Designing a minibinder against a YdeI/OmpD-associated protein

Let us begin with the surface that the binder covers. On one side, the target's strands and loops expose aromatic and other nonpolar side chains; on the other, its helices offer more aromatics among lysines and arginines. The target is a bacteriocin-protection protein of the YdeI or OmpD-associated family from an unclassified Bacteroidota, possibly just one domain of it.

Target sequence: MKPTKIRFKALLQRFGSKGEKTGWTYFEVSAAEAQQLNPGVKKSFRVKGKIDATPIKMIALIPMGQGNFIMPVKADLRKLLEKKHGMHVDVELQIDKEEFKLDSDFLSCLEEDPAAKKVFYAMPASHHKYYSKWISEAKTEKTKADRIARCLNGFVKGYTFAEILKNRL

Starting binder, 63 residues: MKLRKYLKLYRQLREDFDDDDDDDDDDDDDDFFFFFLWFIAEFLDDDEAARIIRALRRALELQ

In silico complex, binder last:
């Protein structure tokens, strides 16, 4: 069965209003819209398509209960759209079935560290994703290398994800 | 009281994340916030994740 494409106009909204420096911007994907994209699913799933003229892929929809979701609209995307909370966007979505792949630099470093590799692969597969995603989201190669090193060291020391994030200090 | 646990974790990790050597503070804040929400959505089951994320949104709006 071919993936269903849906089109709708969405209002850009913001989490929180007091004391926040930046816009945590999102739009709602209603239960009816989510049902068309991925029938019967209430857990986070990924979508692709475009917002206005800007293509998007591998964006995880975040559940908000009762089959409703939100889509994050991060700063990079807001800059491309030239829009902010309170404005509308034209949205075209379909489910993105591309497999989540672990970061290749991270995997290469794991191969060179047997002790860290052993700990990493003993974890549930769901845990693999969030380490890899954190590493891949680094904006510079220096930060990426630091995050990889902190993961490998933290694995050997038995650190949790929260402890690894703090250990950068 | 799982909400208080996640609010404390968010605030603690947000402070550590904001000390990143990246030059664009707005990008870092968005990156961490939505990474954290995605983490909750991937780590917890469907109904629990949704409840925590909605509770977090409400708590941030009241602060």

Everything we say about structure and binding comes from computed models, with nothing measured. The binder has three helices, with helix 2 lying across the middle of the site. Each trial mutates the binder and is compared with the baseline, the best design so far.

Trial 1. D27N/D29A is predicted to be tolerated. Early in helix 2, position 27 gives up a salt bridge to target Lys79 but also escapes the like charge of Asp76. Ala29 cannot keep the hydrogen bonds to target Thr22 and Trp24. Neither aspartate seems essential here, but with no gain we keep the starting design.

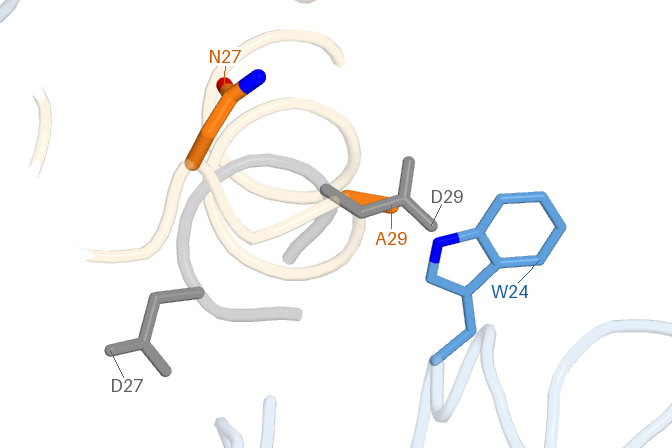
D27N/D29A near target Trp24, with the old binder laid onto the new pose, old side chains gray, new ones orange and target residues blue. In every panel, a dashed line is a polar contact in that particular model; the text follows the consensus of the predictions, so the two can differ.

Trial 2. D22N/F35V is predicted to weaken binding. The models no longer place the binder reliably, so we must reason from the old contacts. Loop residue Asp22 touches target Lys139, while Phe35 in helix 2 nestles among target Tyr130, Lys133, Trp134 and Phe161. Valine may be too small for that space, though the two mutations are not separated.

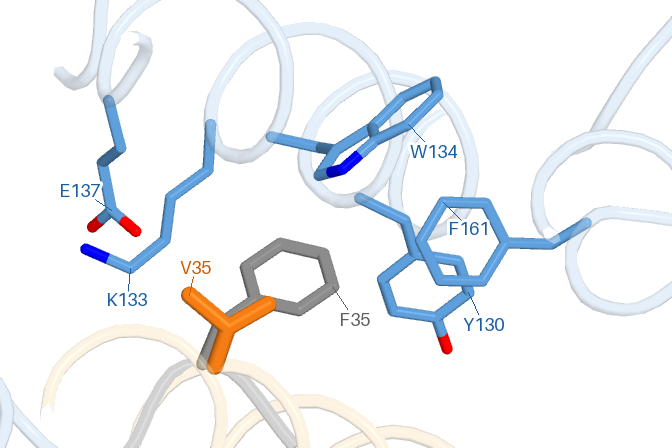
F35V with target Tyr130, Lys133, Trp134 and Phe161.

Trial 3. The prediction for D31L/F33L, both in helix 2, is that it is damaging. Again the binder's placement becomes uncertain. Leucine cannot reproduce the salt bridge from Asp31 to target Lys139, and it replaces the ring that Phe33 sets against target Phe15 and Trp24. Either change could matter.

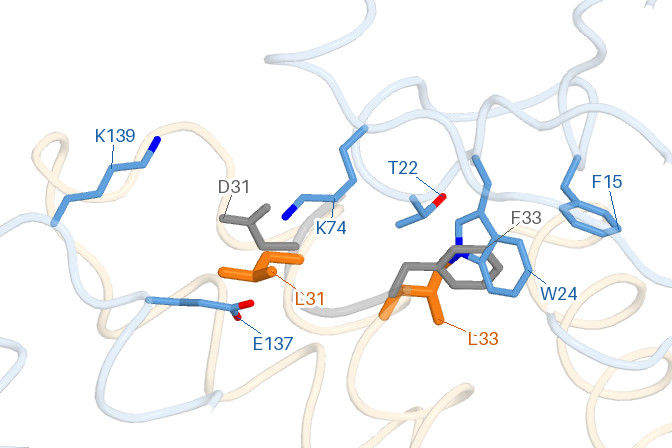
D31L/F33L with target Phe15, Trp24 and Lys139.

Trial 4. F33L/A50S is predicted to be tolerated, and the baseline stays. Leu33 still reaches target Phe15 and Trp24, which shifts suspicion for the previous result toward D31L or the combination. In helix 3, Ser50 keeps alanine's contact with target Met64 but loses Pro63.

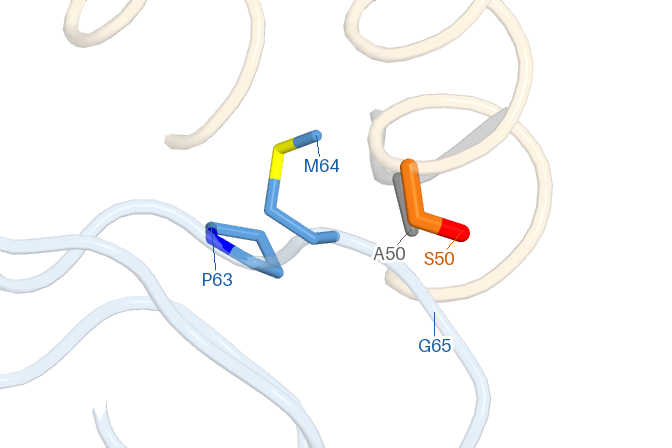
A50S with target Pro63, Met64 and Gly65.

Trial 5. With F17K/R54W, predicted binding is essentially unchanged, so neither mutation is kept. Phe17 in helix 1 only grazes target Trp134 and Arg147, and lysine finds no lasting partner. In helix 3, Trp54 does what arginine did, lying against target Met64 and hydrogen-bonding to its backbone, so a positive charge seems unnecessary there.

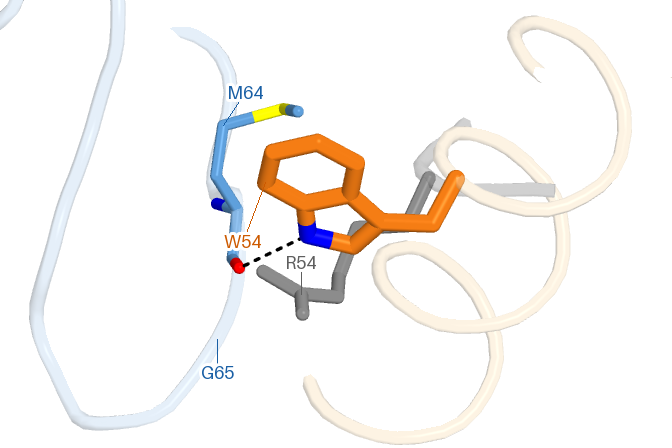
R54W with target Met64 and Gly65.

Trial 6. L60F/Q63F is predicted to be neutral and is set aside. Near the end of helix 3, Phe60 takes over leucine's contact with target Trp24, while the terminal Phe63 merely brushes target Lys18 and Glu20. The extra rings apparently find little new surface to bury.

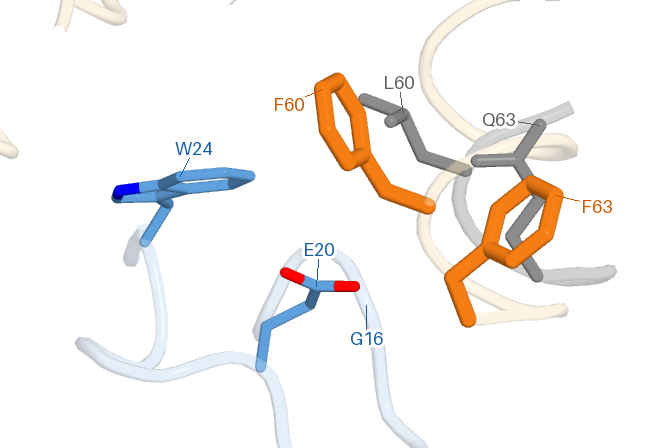
L60F/Q63F with target Gly16, Glu20 and Trp24.

Trial 7. D24R/D27S is predicted to be tolerated, leaving the baseline as it is. Both salt bridges to target Lys79 disappear, and Arg24, in the loop before helix 2, has no stable partner. Ser27 hydrogen-bonds to target Lys139 and avoids the charge of Asp76, so the gains and losses may cancel.

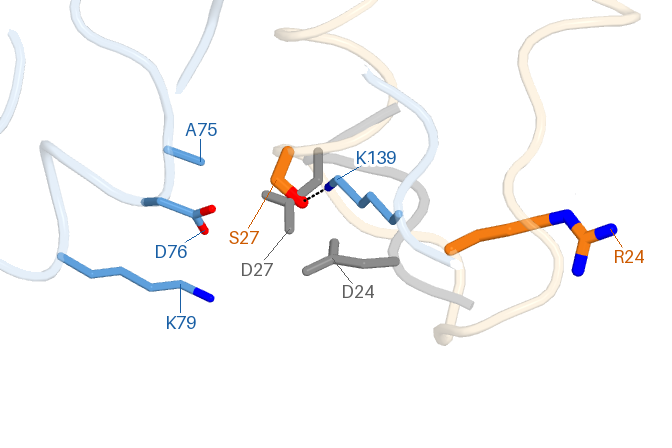
D24R/D27S with target Ala75, Asp76, Lys79 and Lys139.

Trial 8. R54N is predicted to strengthen binding, and it enters the baseline. Asparagine keeps the hydrogen bond to the backbone of target Met64 while giving up the nonpolar contact with that residue. Perhaps a short side chain makes this bond more economically than arginine or tryptophan, but no new contact explains the gain.

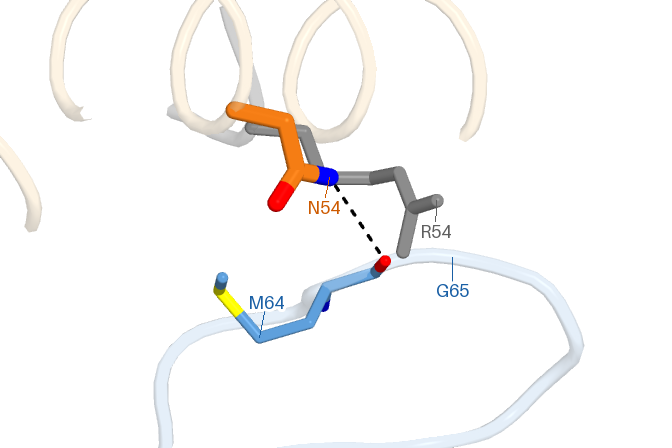
R54N with target Met64 and Gly65.

Trial 9. F32I/W38Y, in helix 2, is predicted to be strongly advantageous, and both mutations are carried forward. Position 32 has no persistent target contact before or after. Trp38 lies along target Lys129, Tyr130 and Lys133, whereas Tyr38 keeps Tyr130, reaches Ala60 and hydrogen-bonds to Arg46. A smaller ring with a hydroxyl plausibly suits this junction of strand and helix. Binder Asp16 also gains a hydrogen bond to target Trp134, and we cannot divide the credit between the mutations.

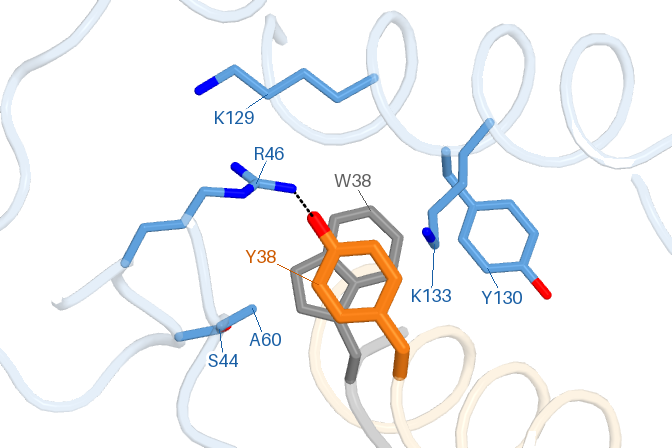
W38Y with target Arg46, Ala60, Lys129, Tyr130 and Lys133.

Trial 10. F17L/D29A is predicted to weaken binding sharply, and no dependable complex emerges. In this baseline, Phe17 rests against target Trp134, and Asp29 forms a salt bridge with target Lys21 as well as hydrogen bonds with Trp24. Both positions accepted substitutions earlier, so their importance may have grown as the interface shifted, or the pairing may be the problem.

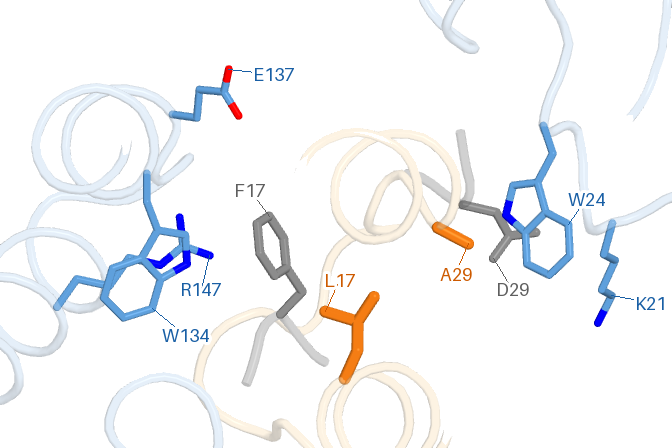
F17L/D29A with target Lys21, Trp24 and Trp134.

Trial 11. L37I is predicted to be damaging. In helix 2, leucine spans target Phe15 and Ile62, while its isomer reaches only Ile62. The hydrogen bond from binder Asn54 to target Met64 goes too. Branching closer to the backbone probably gives the wrong shape for this nonpolar patch.

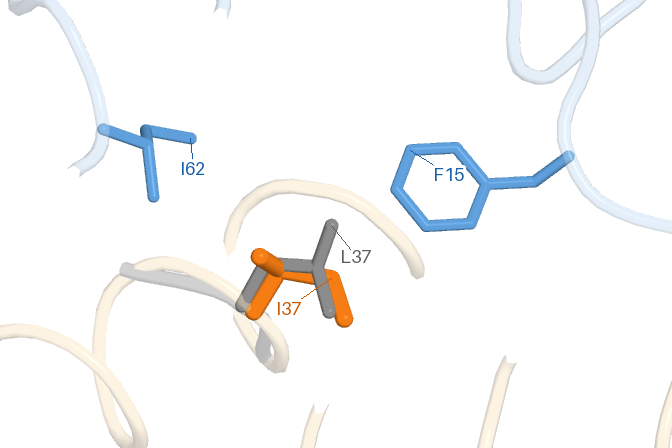
L37I with target Phe15 and Ile62.

Trial 12. For D24V/D25S, the prediction is stronger binding, and we adopt both mutations. Neither loop position holds a steady target contact, before or after. Elsewhere, binder Tyr38 gains target Pro72, and binder Glu42 gains a backbone hydrogen bond with target His127. Thinning a crowded run of negative charges may help the binder settle, but that is an inference.

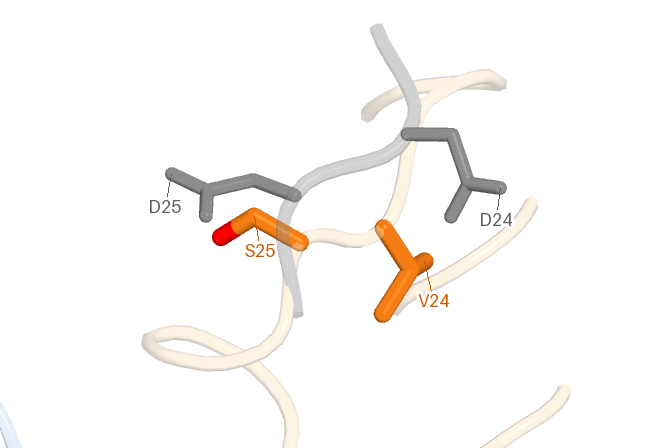
D24V/D25S, with no target residue near enough to be drawn.

Trial 13. F33L/E42L is predicted to be severely damaging. Leu33 retains target Phe15 and Trp24. At the end of helix 2, Leu42 touches target Ser126 and Tyr130 but loses glutamate's hydrogen bonds to Ser44, Ser126 and His127. Binder Tyr38 also loses its bond to the backbone of target Ala60. Since F33L was tolerated once, E42L is the likelier cause, although the baseline has changed since then.

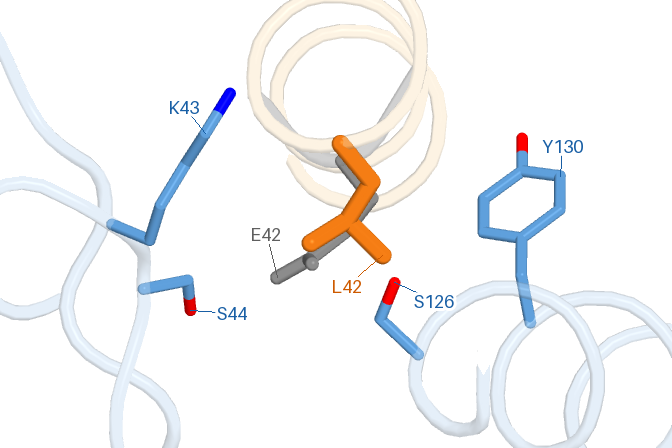
E42L with target Lys43, Ser44, Ser126 and Tyr130.

Trial 14. A large predicted weakening of binding follows N54V/R57D, both in helix 3. Valine has no polar group for the backbone of target Met64. Asp57 gains a hydrogen bond to the backbone of target Gly16, but forfeits arginine's hydrogen bond to Tyr26 and salt bridge to Glu28. Reversing the charge near that glutamate is probably costly, though either mutation may contribute.

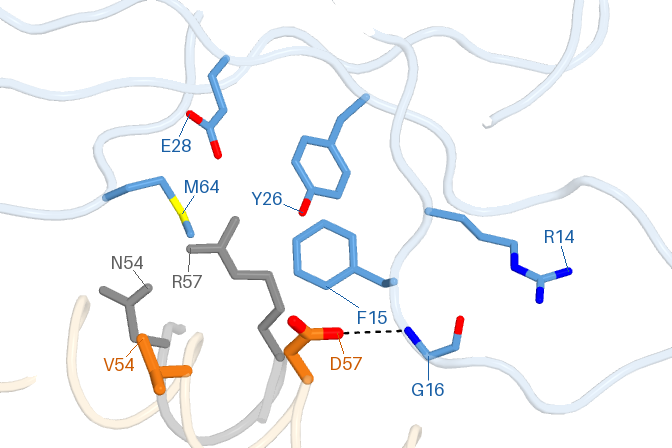
N54V/R57D with target Gly16, Tyr26, Glu28 and Met64.

Trial 15. L9I/F39V is predicted to weaken binding greatly. Ile9 in helix 1 preserves the contact with target Ala162. In helix 2, Phe39 bridges target Tyr130 and Phe161, but valine reaches only Phe161. The missing ring is the more evident explanation, although helix 1 also loses contacts and neither mutation is tested alone.

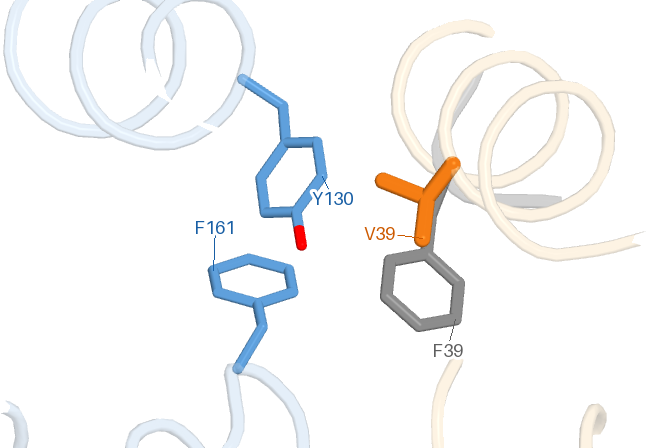
F39V with target Tyr130 and Phe161.

Trial 16. I53R/E61H, in helix 3, is predicted to be highly damaging, leaving the binder without a well-defined position. In the baseline, Ile53 sits against target Met64 and Glu61 hydrogen-bonds to target Ser17. A long, charged arginine probably suits the nonpolar site poorly, but we cannot exclude a cost from histidine.

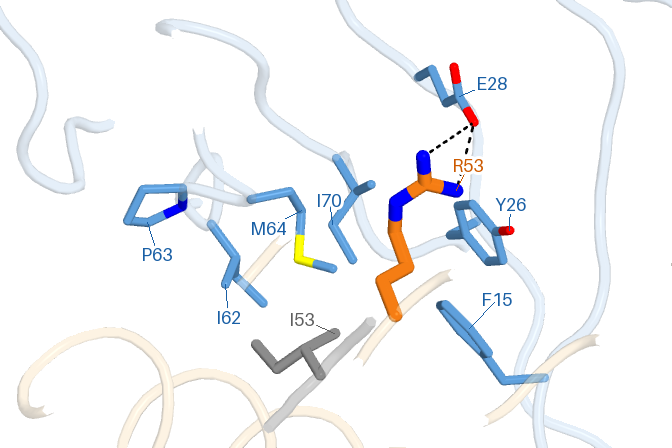
I53R with target Phe15, Ile62, Pro63 and Met64.

Trial 17. I53W alone is predicted to weaken binding severely. Here too the models cannot settle on a complex. Tryptophan is largely nonpolar, so this suggests that size matters: the space beside target Met64 may accept isoleucine but be too tight for tryptophan or arginine.

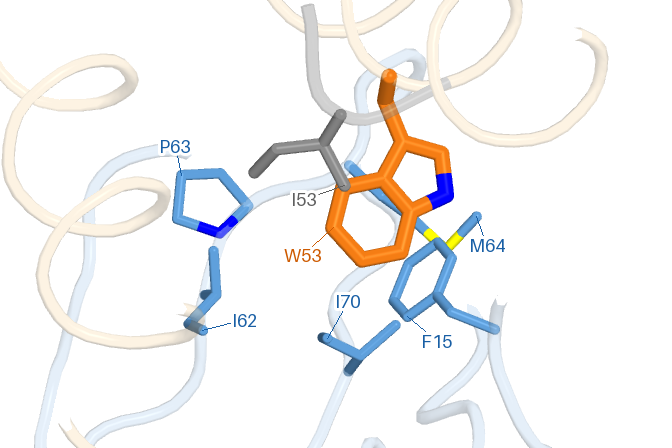
I53W with target Phe15, Ile62, Pro63 and Met64.

Trial 18. L13F/D28E is predicted to be very damaging. Locally, little changes: Phe13 still meets target Phe161 and Leu165, and Glu28 keeps the salt bridge to target Lys139. However, binder Asp16 loses its hydrogen bond to target Trp134 and its salt bridge to Arg147. The bulkier residue at 13 may displace helix 1, though D28E could share the blame.

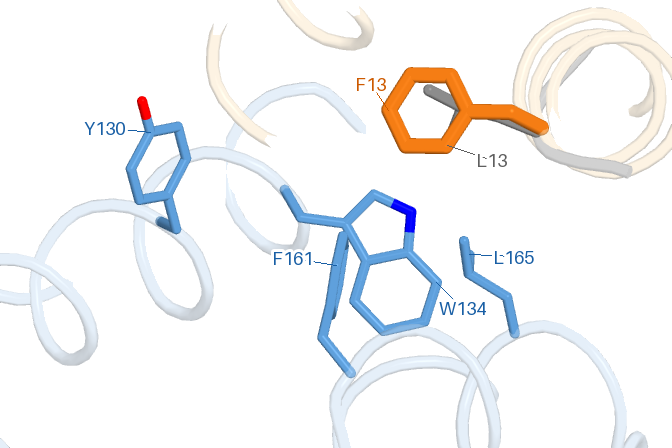
L13F with target Tyr130, Trp134, Phe161 and Leu165.

Trial 19. D21T/E42F is predicted to be advantageous and becomes the baseline. In the loop, Thr21 surrenders a salt bridge to target Lys139. Phe42 trades glutamate's side-chain hydrogen bonds for contacts with target Ser44, Ala60, Ser126 and Tyr130, and makes a backbone hydrogen bond with Ser126. A broad ring may fill enough space to repay that trade where leucine does not, although each is tested alongside another mutation.

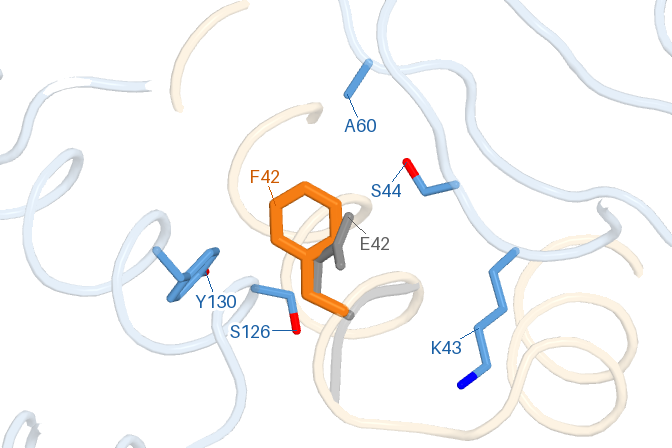
E42F with target Ser44, Ala60, Ser126 and Tyr130.

That is our best design overall. It carries D21T/D24V/D25S/F32I/W38Y/E42F/R54N, has a confidently modelled interface, and is predicted to bind far more strongly than the starting binder.

Final binder: MKLRKYLKLYRQLREDFDDDTDDVSDDDDDDIFFFFLYFIAFFLDDDEAARIINALRRALELQ

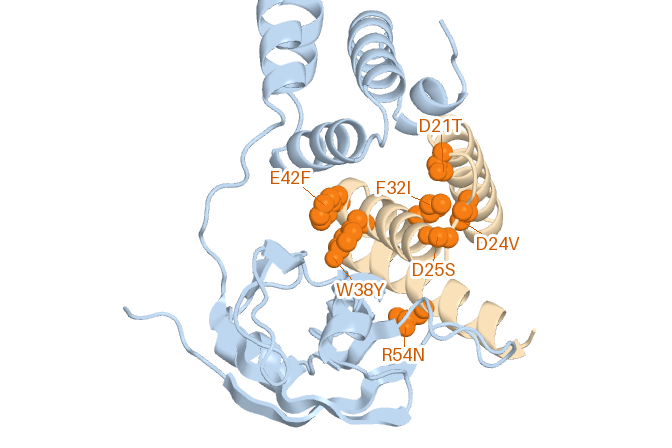
The final complex, with the target pale blue, the binder pale orange and the side chains that differ from the start as orange spheres.

So what does this target want? The predictions favor an aromatic face on binder helix 2, with Phe35, Tyr38, Phe39 and Phe42 gathered around target Tyr130, and Tyr38 also hydrogen-bonding to the backbone of target Ala60. Binder Phe33 and Phe34 cover target Trp24. Beside this core, they favor closely fitted aliphatic residues: binder Leu37 against target Phe15 and Ile62, Ile53 against Met64, and probably Leu13 against Phe161 and Leu165.

Around the edge, the models favor polar groups with specific partners. Binder Asn54 meets the backbone of target Met64, and binder Arg57 pairs with target Glu28. Binder Asp16 engages target Trp134, Arg147 and Arg150, while binder Asp29 bonds to target Trp24. Several aspartates in the binder's loop, by contrast, appear dispensable.

The clearest things to avoid, as predicted by single mutations, are isoleucine at binder position 37 and tryptophan at 53. Paired mutations also caution against valine at 35 or 39, leucine at 42, arginine at 53, extra bulk at 13, loss of the hydrogen bond at 54 and a negative charge at 57.